Designing a minibinder for a Dioscorea protease inhibitor

The target is the subtilisin-chymotrypsin inhibitor WSCI-like protein from Dioscorea.

Target sequence: MKQFSEGNSPRMSICQACGRERQCAYSERKEWPELLGVDALEAKATIERTNKWVEVILMPCYSLDASATMNCCCNRVFLFVTDLKNGKVCKVPVVG

Starting binder: NIVPKGVSKEEFIKSLKFIIELYEKGFPPSNIFQVIKPAILLAKSVSPEIVRRFREAYERILSMPYEEQVKYVGELIDIVKEILEELQ

Co-folded model of the target and the binder:
């Protein structure tokens, strides 16, 4: 009774799909360390091209990051940027 | 903590402009709501009446189906613009 399949991994159930989409893409890319310091809109496009299951949510880098407003979503990437026009990514983007 | 006194007037104005630009560039309500709620909590020192109007509209719009939210999020942006004018 102790034989478990690796396909039964409950760790991903901690982060659920958010919003109108009900899907998590567990095999897709989940972090983009190379995008730190990259142009905000270029980084958004790269994330969308390399993981088609996430919604990219642009957030400002500065002090209004109210940690109490964030939950864990398997289909979302917060992209922290210095501004929208000529802004740069200030934190490694990750799914969450 | 993330208290209003930890945020300069300049940074607050920047956050309001960021929200307006998100809307003008066509970003969806899901992105706008993530940024707008924390920013407005810091608006208590501007006008209690404007903040109250914002909260009432925000809660009403948030309770709508997504298709309706898209139609009405501009009301929140109008209030953000009013706050920005009061600060300038």
């Amino acid at each position: 009774m102790k034989q478990f399949s690796e396909g039964n991994s409950p760790r991903m159930s901690i982060c659920q799909a958010c919003g109108r989409e009900r899907q998590c893409a567990y095999s897709e890319r989940k972090e983009w360390p190379e995008l730190l310091g990259v142009d905000a809109l270029e980084a958004k496009a790269t994330i969308e091209r390399t993981n088609k299951w996430v919604e990219v949510i642009l957030m400002p880098c500065y002090s209004l990051d109210a940690s109490a407003t964030m939950n864990c979503c398997c289909n979302r990437v917060f992209l922290f940027v210095t501004d929208l026009k000529n802004g740069k990514v200030c934190k490694v983007p990750v799914v969450g | 903590n993330i208290v209003p006194k930890g945020v300069s007037k300049e940074e607050f104005i920047k956050s309001l402009k960021f929200i307006i630009e998100l809307y003008e560039k066509g970003f969806p309500p899901s992105n706008i709501f993530q940024v707008i709620k924390p920013a407005i909590l810091l608006a208590k020192s501007v006008s209690p009446e404007i903040v109250r109007r914002f909260r009432e509209a925000y809660e009403r719009i948030l309770s709508m189906p997504y298709e309706e939210q898209v139609k009405y999020v501009g009301e929140l942006i109008d209030i953000v613009k009013e706050i920005l004018e009061e600060l300038q």

All structures and binding outcomes here are computed predictions, and none has been measured.

1. Q: The binder's Glu21 and Leu22 touch target Leu84, while its Asn31 rests on target Ile57 and Leu58 and hydrogen-bonds to the Leu58 backbone. Would swapping the starting design, our reference, for the E21R, L22M, N31V variant improve our hit? A: No, a large predicted setback, with no reliable binding pose. Valine's side chain cannot hydrogen-bond, which may contribute, but the replacements are not tested separately.

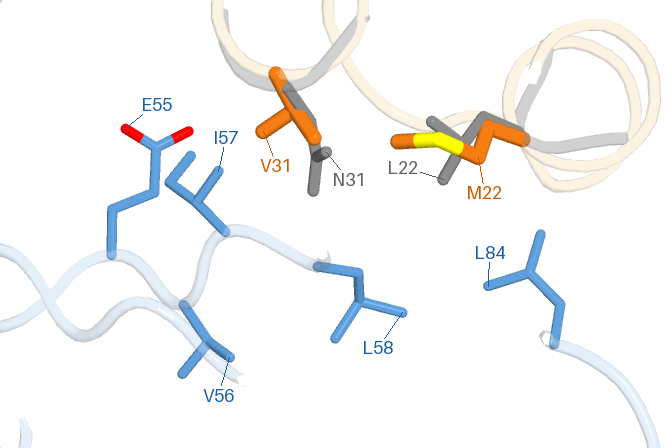
N31V and L22M overlaid on the reference pose near target Leu58 and Leu84, with old side chains gray, new ones orange and target residues blue. Throughout, dashed lines are the polar contacts of just the one model drawn; the text counts only contacts that most of the models share.

2. Q: Besides Asn31 on the target strand, the binder has Leu42 against target Leu64 and Tyr66 against target Arg20. Do N31T, L42F and Y66K make a better or a worse binder? A: A far worse one, by prediction. Its placement becomes uncertain. Threonine may be too short to reach the strand's backbone, though either other replacement could be responsible.

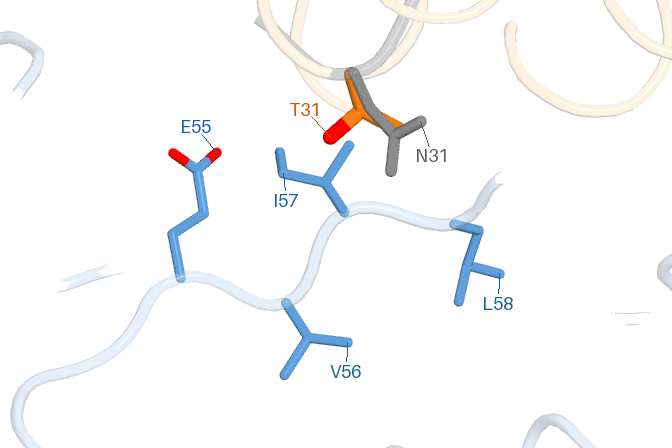
N31T overlaid on the reference pose beside target Glu55 to Leu58.

3. Q: In the binder's first helix, Ser15 meets target Tyr62, Leu22 meets target Leu84, and Lys25 grazes target Lys85. Will S15P, L22F and K25E let it engage more strongly? A: No, it is predicted to bind far less strongly. No dependable pose emerges, perhaps because proline disturbs the helix or phenylalanine crowds the interface.

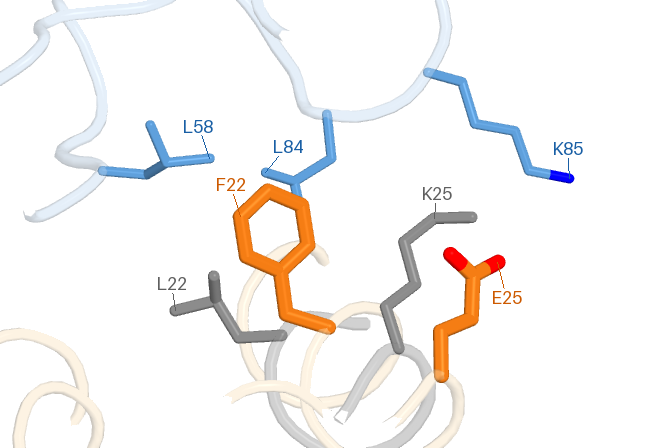
L22F and K25E overlaid on the reference pose near target Leu58, Leu84 and Lys85.

4. Q: Binder Ser15 offers only a small side chain to target Tyr62. Would swapping the reference for the S15Y variant improve our hit? A: Yes, a predicted improvement, and it becomes the reference. The binder shifts, and its tyrosine lies against target Pro60, Tyr62 and Leu64. The ring probably covers nonpolar surface that serine cannot reach.

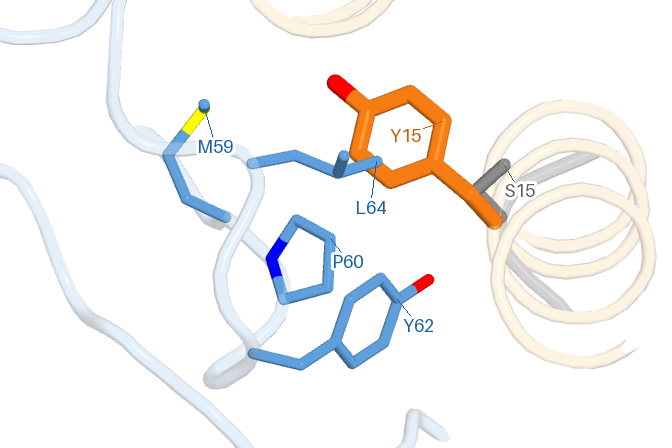
S15Y with target Pro60, Tyr62 and Leu64.

5. Q: Binder Lys14 leans on target Tyr62, while binder Ser30 and Asn31 hydrogen-bond to the target's Glu55 and Leu58 backbone, respectively. Do K14R, S30Q and N31S make a better or a worse binder? A: A much worse one, as modelled. The pose moves, and although Ser31 keeps the backbone bond, Gln30 only brushes target Glu55 and Ile57, Arg14 finds no lasting partner, and binder Val7 leaves target Leu64. These losses plausibly add up.

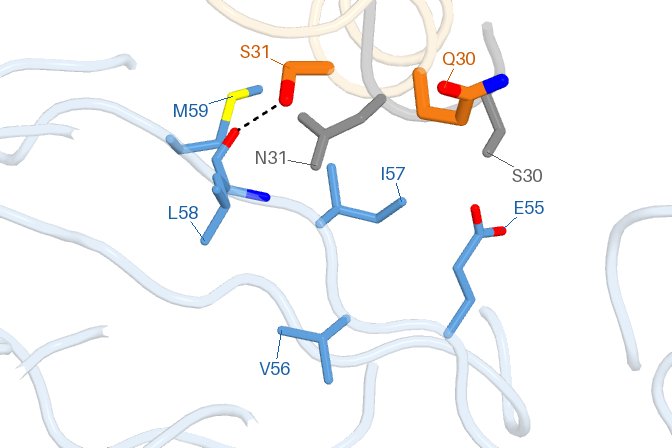
N31S and S30Q along target Glu55 to Met59.

6. Q: Binder Glu11 skims target Tyr62 and Ser63, Leu22 sits against target Leu58 and Leu84, and Gln34 lies on target Ile57 and Phe78. Will E11V, L22F and Q34N strengthen engagement? A: No, predicted binding is far weaker. Without a trustworthy pose the cause is unclear. L22F again appears in a losing variant, but has not been tried alone.

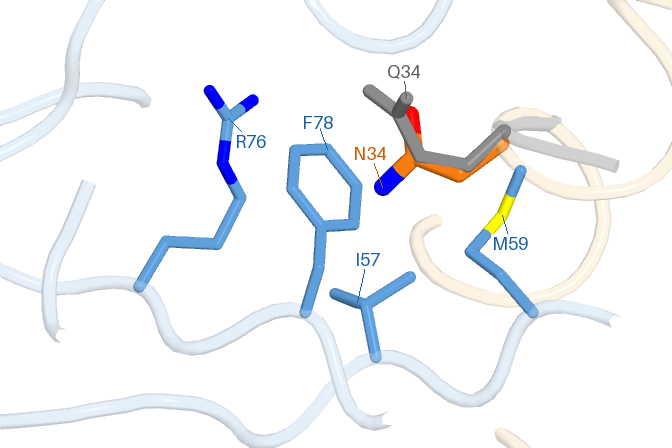
Q34N overlaid on the reference pose near target Ile57 and Phe78.

7. Q: Binder Phe18 nestles among target Met59, Pro60, Val81, Asp83 and Leu84, and binder Glu21 and Lys25 also touch that leucine. Would the F18K, E21K, K25A variant improve our hit? A: No, a large computed setback, leaving no convincing pose. Putting charged lysine into Phe18's mostly hydrophobic pocket is one likely cost.

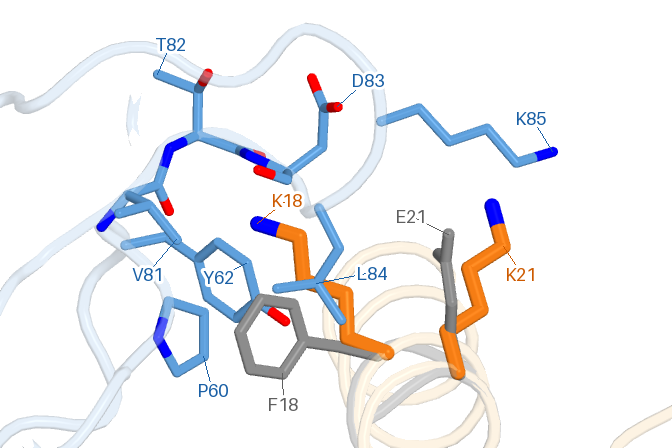
F18K and E21K overlaid on the reference pose near target Pro60, Val81 and Leu84.

8. Q: Binder Lys14 rests on target Tyr62. Does K14L make a better or a worse binder? A: Neither; predicted binding stays comparable, and the reference stands. Leucine keeps the contact, while binder Tyr15 loses its packing against the same ring. Lysine's charge seems dispensable here.

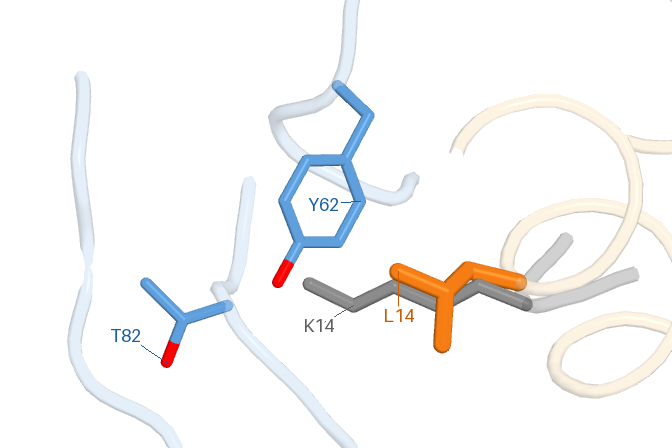
K14L with target Tyr62 and Thr82.

9. Q: Binder Phe18 occupies the pocket around target Pro60 and Val81. Will F18W let the binder engage more strongly? A: No, less strongly in the prediction. Tryptophan touches the same residues, so the contacts do not explain the drop. Its larger ring may fit less comfortably.

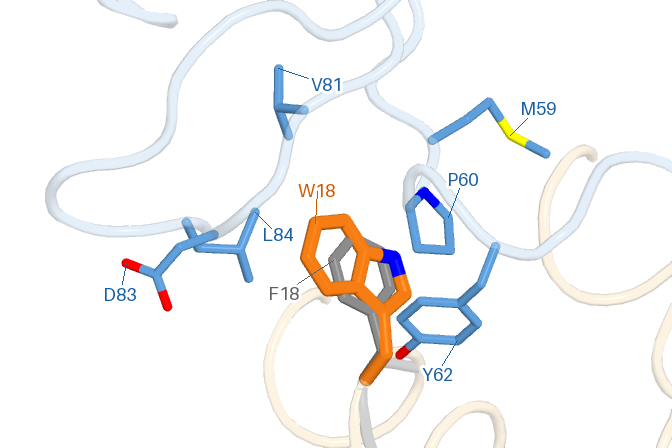
F18W among target Met59, Pro60, Val81 and Leu84, with the old binder overlaid on the new pose.

10. Q: The binder's loop residue Phe27 touches target Lys44 and Leu58. In its second helix, Val35 meets target Met59 and Lys37 has no regular partner. Would F27M, V35H and K37R improve our hit? A: No, a predicted setback. The binder moves, Met27 loses steady contact, His35 only grazes target Ile57 and Leu58, and Arg37 just reaches target Thr69 and Met70. Lost hydrophobic packing is a likely cause.

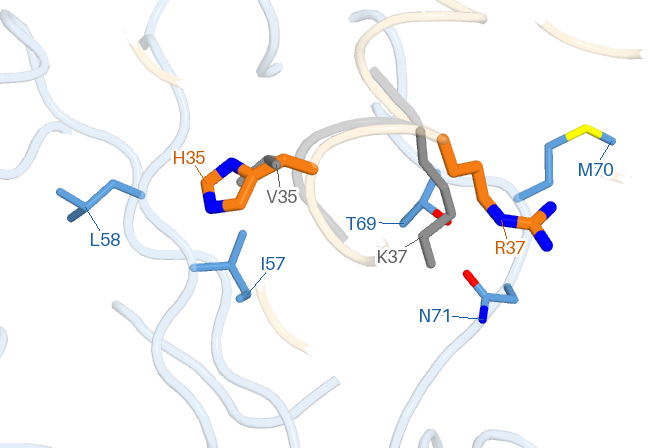
V35H and K37R near target Ile57, Leu58, Thr69 and Met70, with the old binder overlaid on the new pose.

11. Q: Binder Gln34 lies on target Ile57 and Phe78, Val35 touches target Met59, and binder Leu41 makes no consistent contact. Do Q34D, V35N and L41Y make a better or a worse binder? A: A better one by prediction, and all three enter the reference. In a shifted pose, Asp34 forms a salt bridge with target Arg76, Asn35 hydrogen-bonds to the target's Leu58 backbone, and Tyr41 meets target Ala66. Binder Asn31 and Lys37 gain bonds to the backbone of target Val56 and Thr69, respectively. This polar network probably outweighs the packing lost at target Leu64 and Asp83, though no single replacement can take the credit.

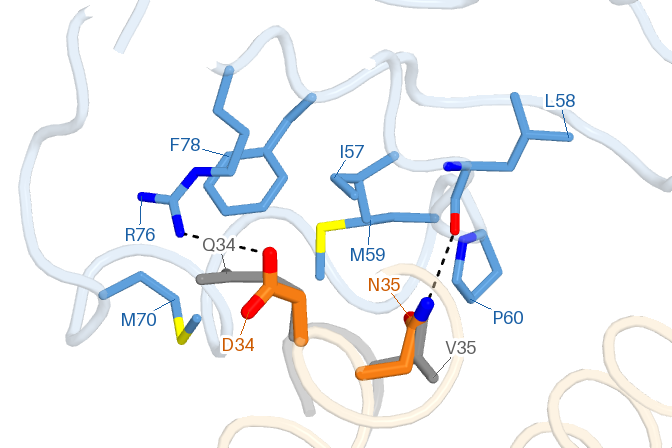
Q34D and V35N near target Leu58, Met59 and Arg76, with the old binder overlaid on the new pose.

12. Q: In the new reference, binder Lys14 still touches target Tyr62. Will K14L now strengthen engagement? A: No, it is expected to bind about as strongly, so lysine stays. Leucine again keeps the contact, and binder Pro4 takes over from binder Tyr41 against target Ala66. Either side chain's hydrocarbon portion appears to suit the target's ring.

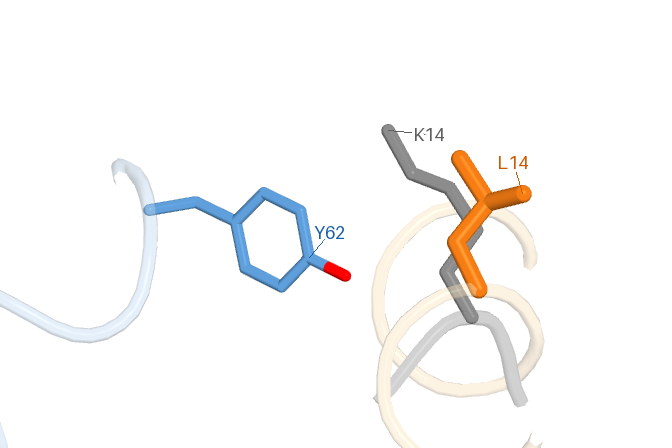
K14L beside target Tyr62.

13. Q: Binder Asn35 bonds to the target's Leu58 backbone and touches target Met59. Would swapping the reference for N35L improve our hit? A: No, a large predicted setback. Leucine keeps the Met59 contact but cannot make the bond. The pose shifts, also breaking binder Asn31's bond to target Val56 and binder Tyr15's backbone bond to target Tyr62. Asparagine likely holds the helix in register with the strand.

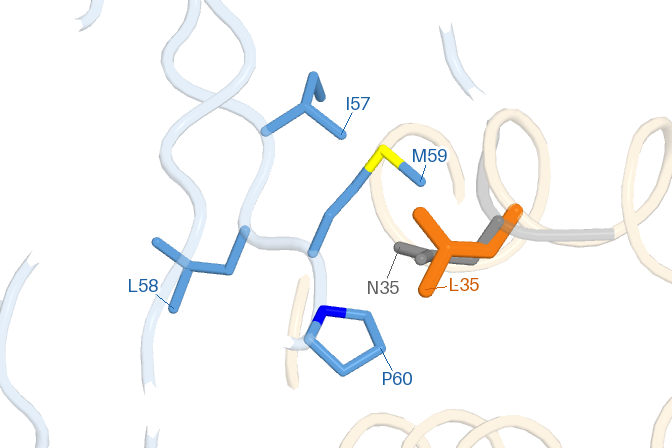
N35L beside target Leu58 and Met59.

14. Q: Binder Phe18 now touches target Leu58, Met59, Pro60, Val81 and Leu84, while binder Pro4 and Glu67 lack stable contacts. Do P4V, F18M and E67D make a better or a worse binder? A: A far worse one, as computed, with no reliable placement. Losing the aromatic ring is the natural suspect, although the other replacements could act indirectly.

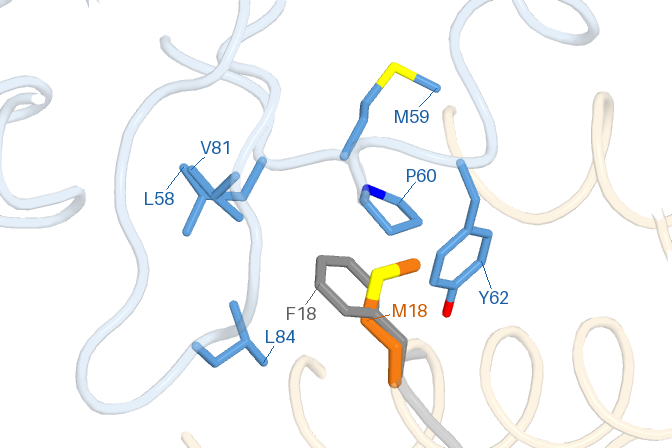
F18M overlaid on the reference pose near target Met59, Pro60 and Val81.

15. Q: Binder Asp34 pairs with target Arg76 and touches target Met70. Will D34L let the binder engage more strongly? A: No, about as strongly in the prediction, so aspartate stays. Leucine settles against target Ile57, Met70 and Phe78, while the salt bridge and the bonds to target Val56 and Thr69 disappear. Hydrophobic packing seems to compensate for the polar losses.

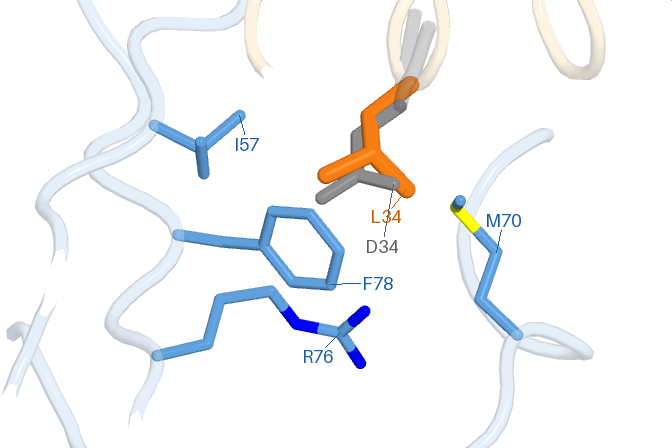
D34L with target Ile57, Met70, Arg76 and Phe78.

16. Q: Binder Phe18 fills its pocket, Glu21 touches target Leu84, and binder Glu67 has no steady partner. Would F18V, E21Q and E67K improve our hit? A: No, a large modelled setback, and the pose is uncertain. Valine may leave the pocket underfilled, though its effect is not isolated.

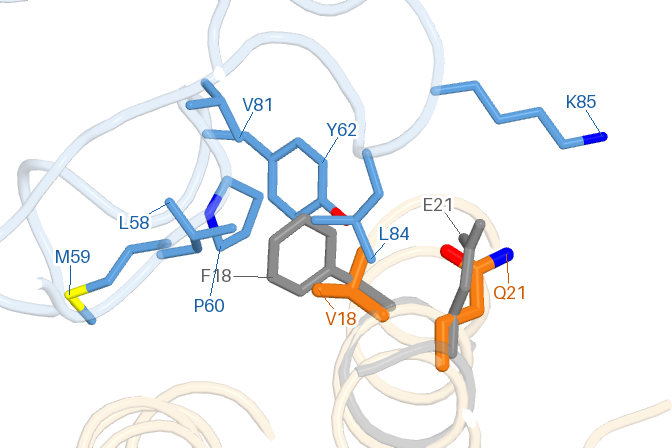
F18V and E21Q overlaid on the reference pose near target Pro60, Val81 and Leu84.

17. Q: Binder Phe18 has nonpolar neighbors, including target Met59 and Val81. Does F18Y make a better or a worse binder? A: A far worse one, by prediction. One added hydroxyl leaves no credible pose, perhaps because the pocket offers it neither room nor a hydrogen-bond partner.

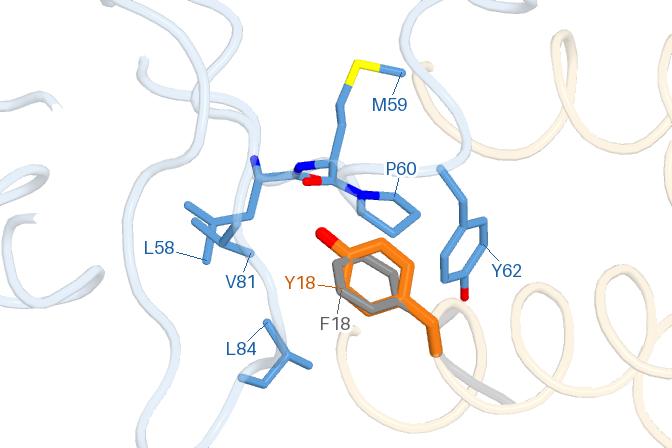
F18Y overlaid on the reference pose near target Met59, Pro60 and Val81.

18. Q: Glu67, in the binder's fourth helix, makes no lasting target contact. Will E67Q strengthen engagement? A: No, predicted binding is about as strong, and the reference stands. Glutamine finds no partner either, suggesting that this charge matters little.

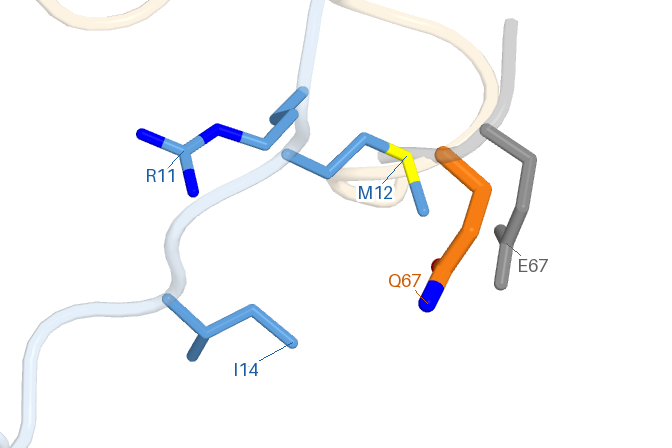
E67Q with target Arg11, Met12 and Ile14.

19. Q: Binder Asp34 contacts target Met70 and Arg76. Would swapping the reference for D34I improve our hit? A: No, a predicted setback. Isoleucine reaches target Ile57 and Phe78 but, unlike leucine, misses Met70, and binder Tyr15 loses its backbone bond to target Tyr62. Its branching near the backbone may prevent it from packing well enough to offset the lost salt bridge.

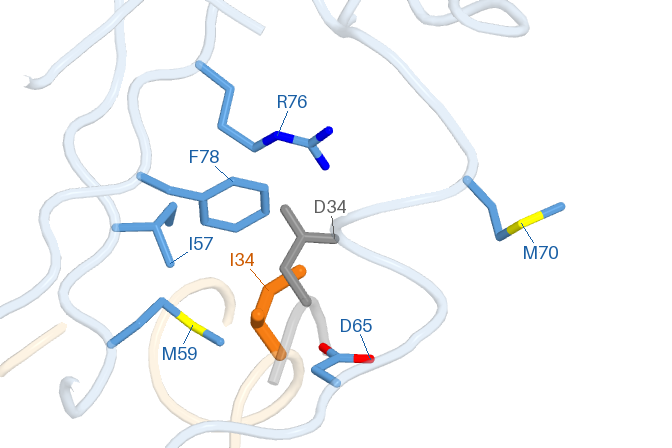
D34I with target Ile57, Met70, Arg76 and Phe78.

The best design comes from round 11. It carries S15Y, Q34D, V35N and L41Y, has a confidently modelled interface, and is predicted to bind far better than the start.

Final binder: NIVPKGVSKEEFIKYLKFIIELYEKGFPPSNIFDNIKPAIYLAKSVSPEIVRRFREAYERILSMPYEEQVKYVGELIDIVKEILEELQ

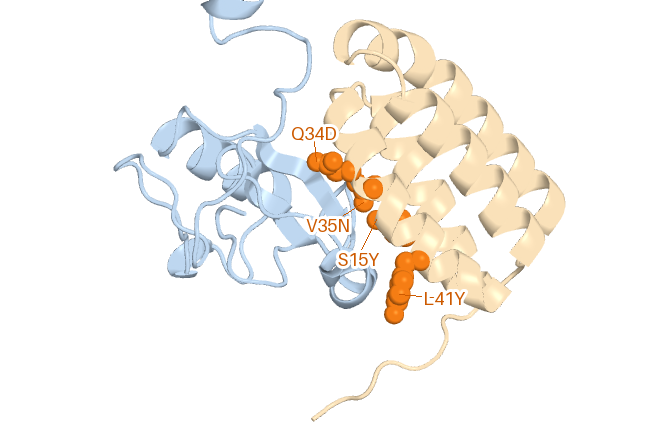
The final complex, with the target pale blue, the binder pale orange and side chains that differ from the start as orange spheres.

The predictions favor an interface carried by the binder's first two helices. On the first, they favor phenylalanine at position 18, in the pocket formed by target Leu58, Met59, Pro60, Val81 and Leu84, and tyrosine at 15 against target Pro60 and Tyr62. Binder position 14 accepts lysine or leucine.

On the second helix, they favor side chains that hydrogen-bond to the target's backbone at Val56 and Leu58. The evidence is direct for binder Asn35 and only suggestive for Asn31, which is never replaced alone. Binder position 34 can use aspartate to pair with target Arg76, or leucine to cover the neighboring hydrophobic surface.

The predictions argue against isoleucine at 34, leucine at 35, and even closely related aromatic replacements for Phe18.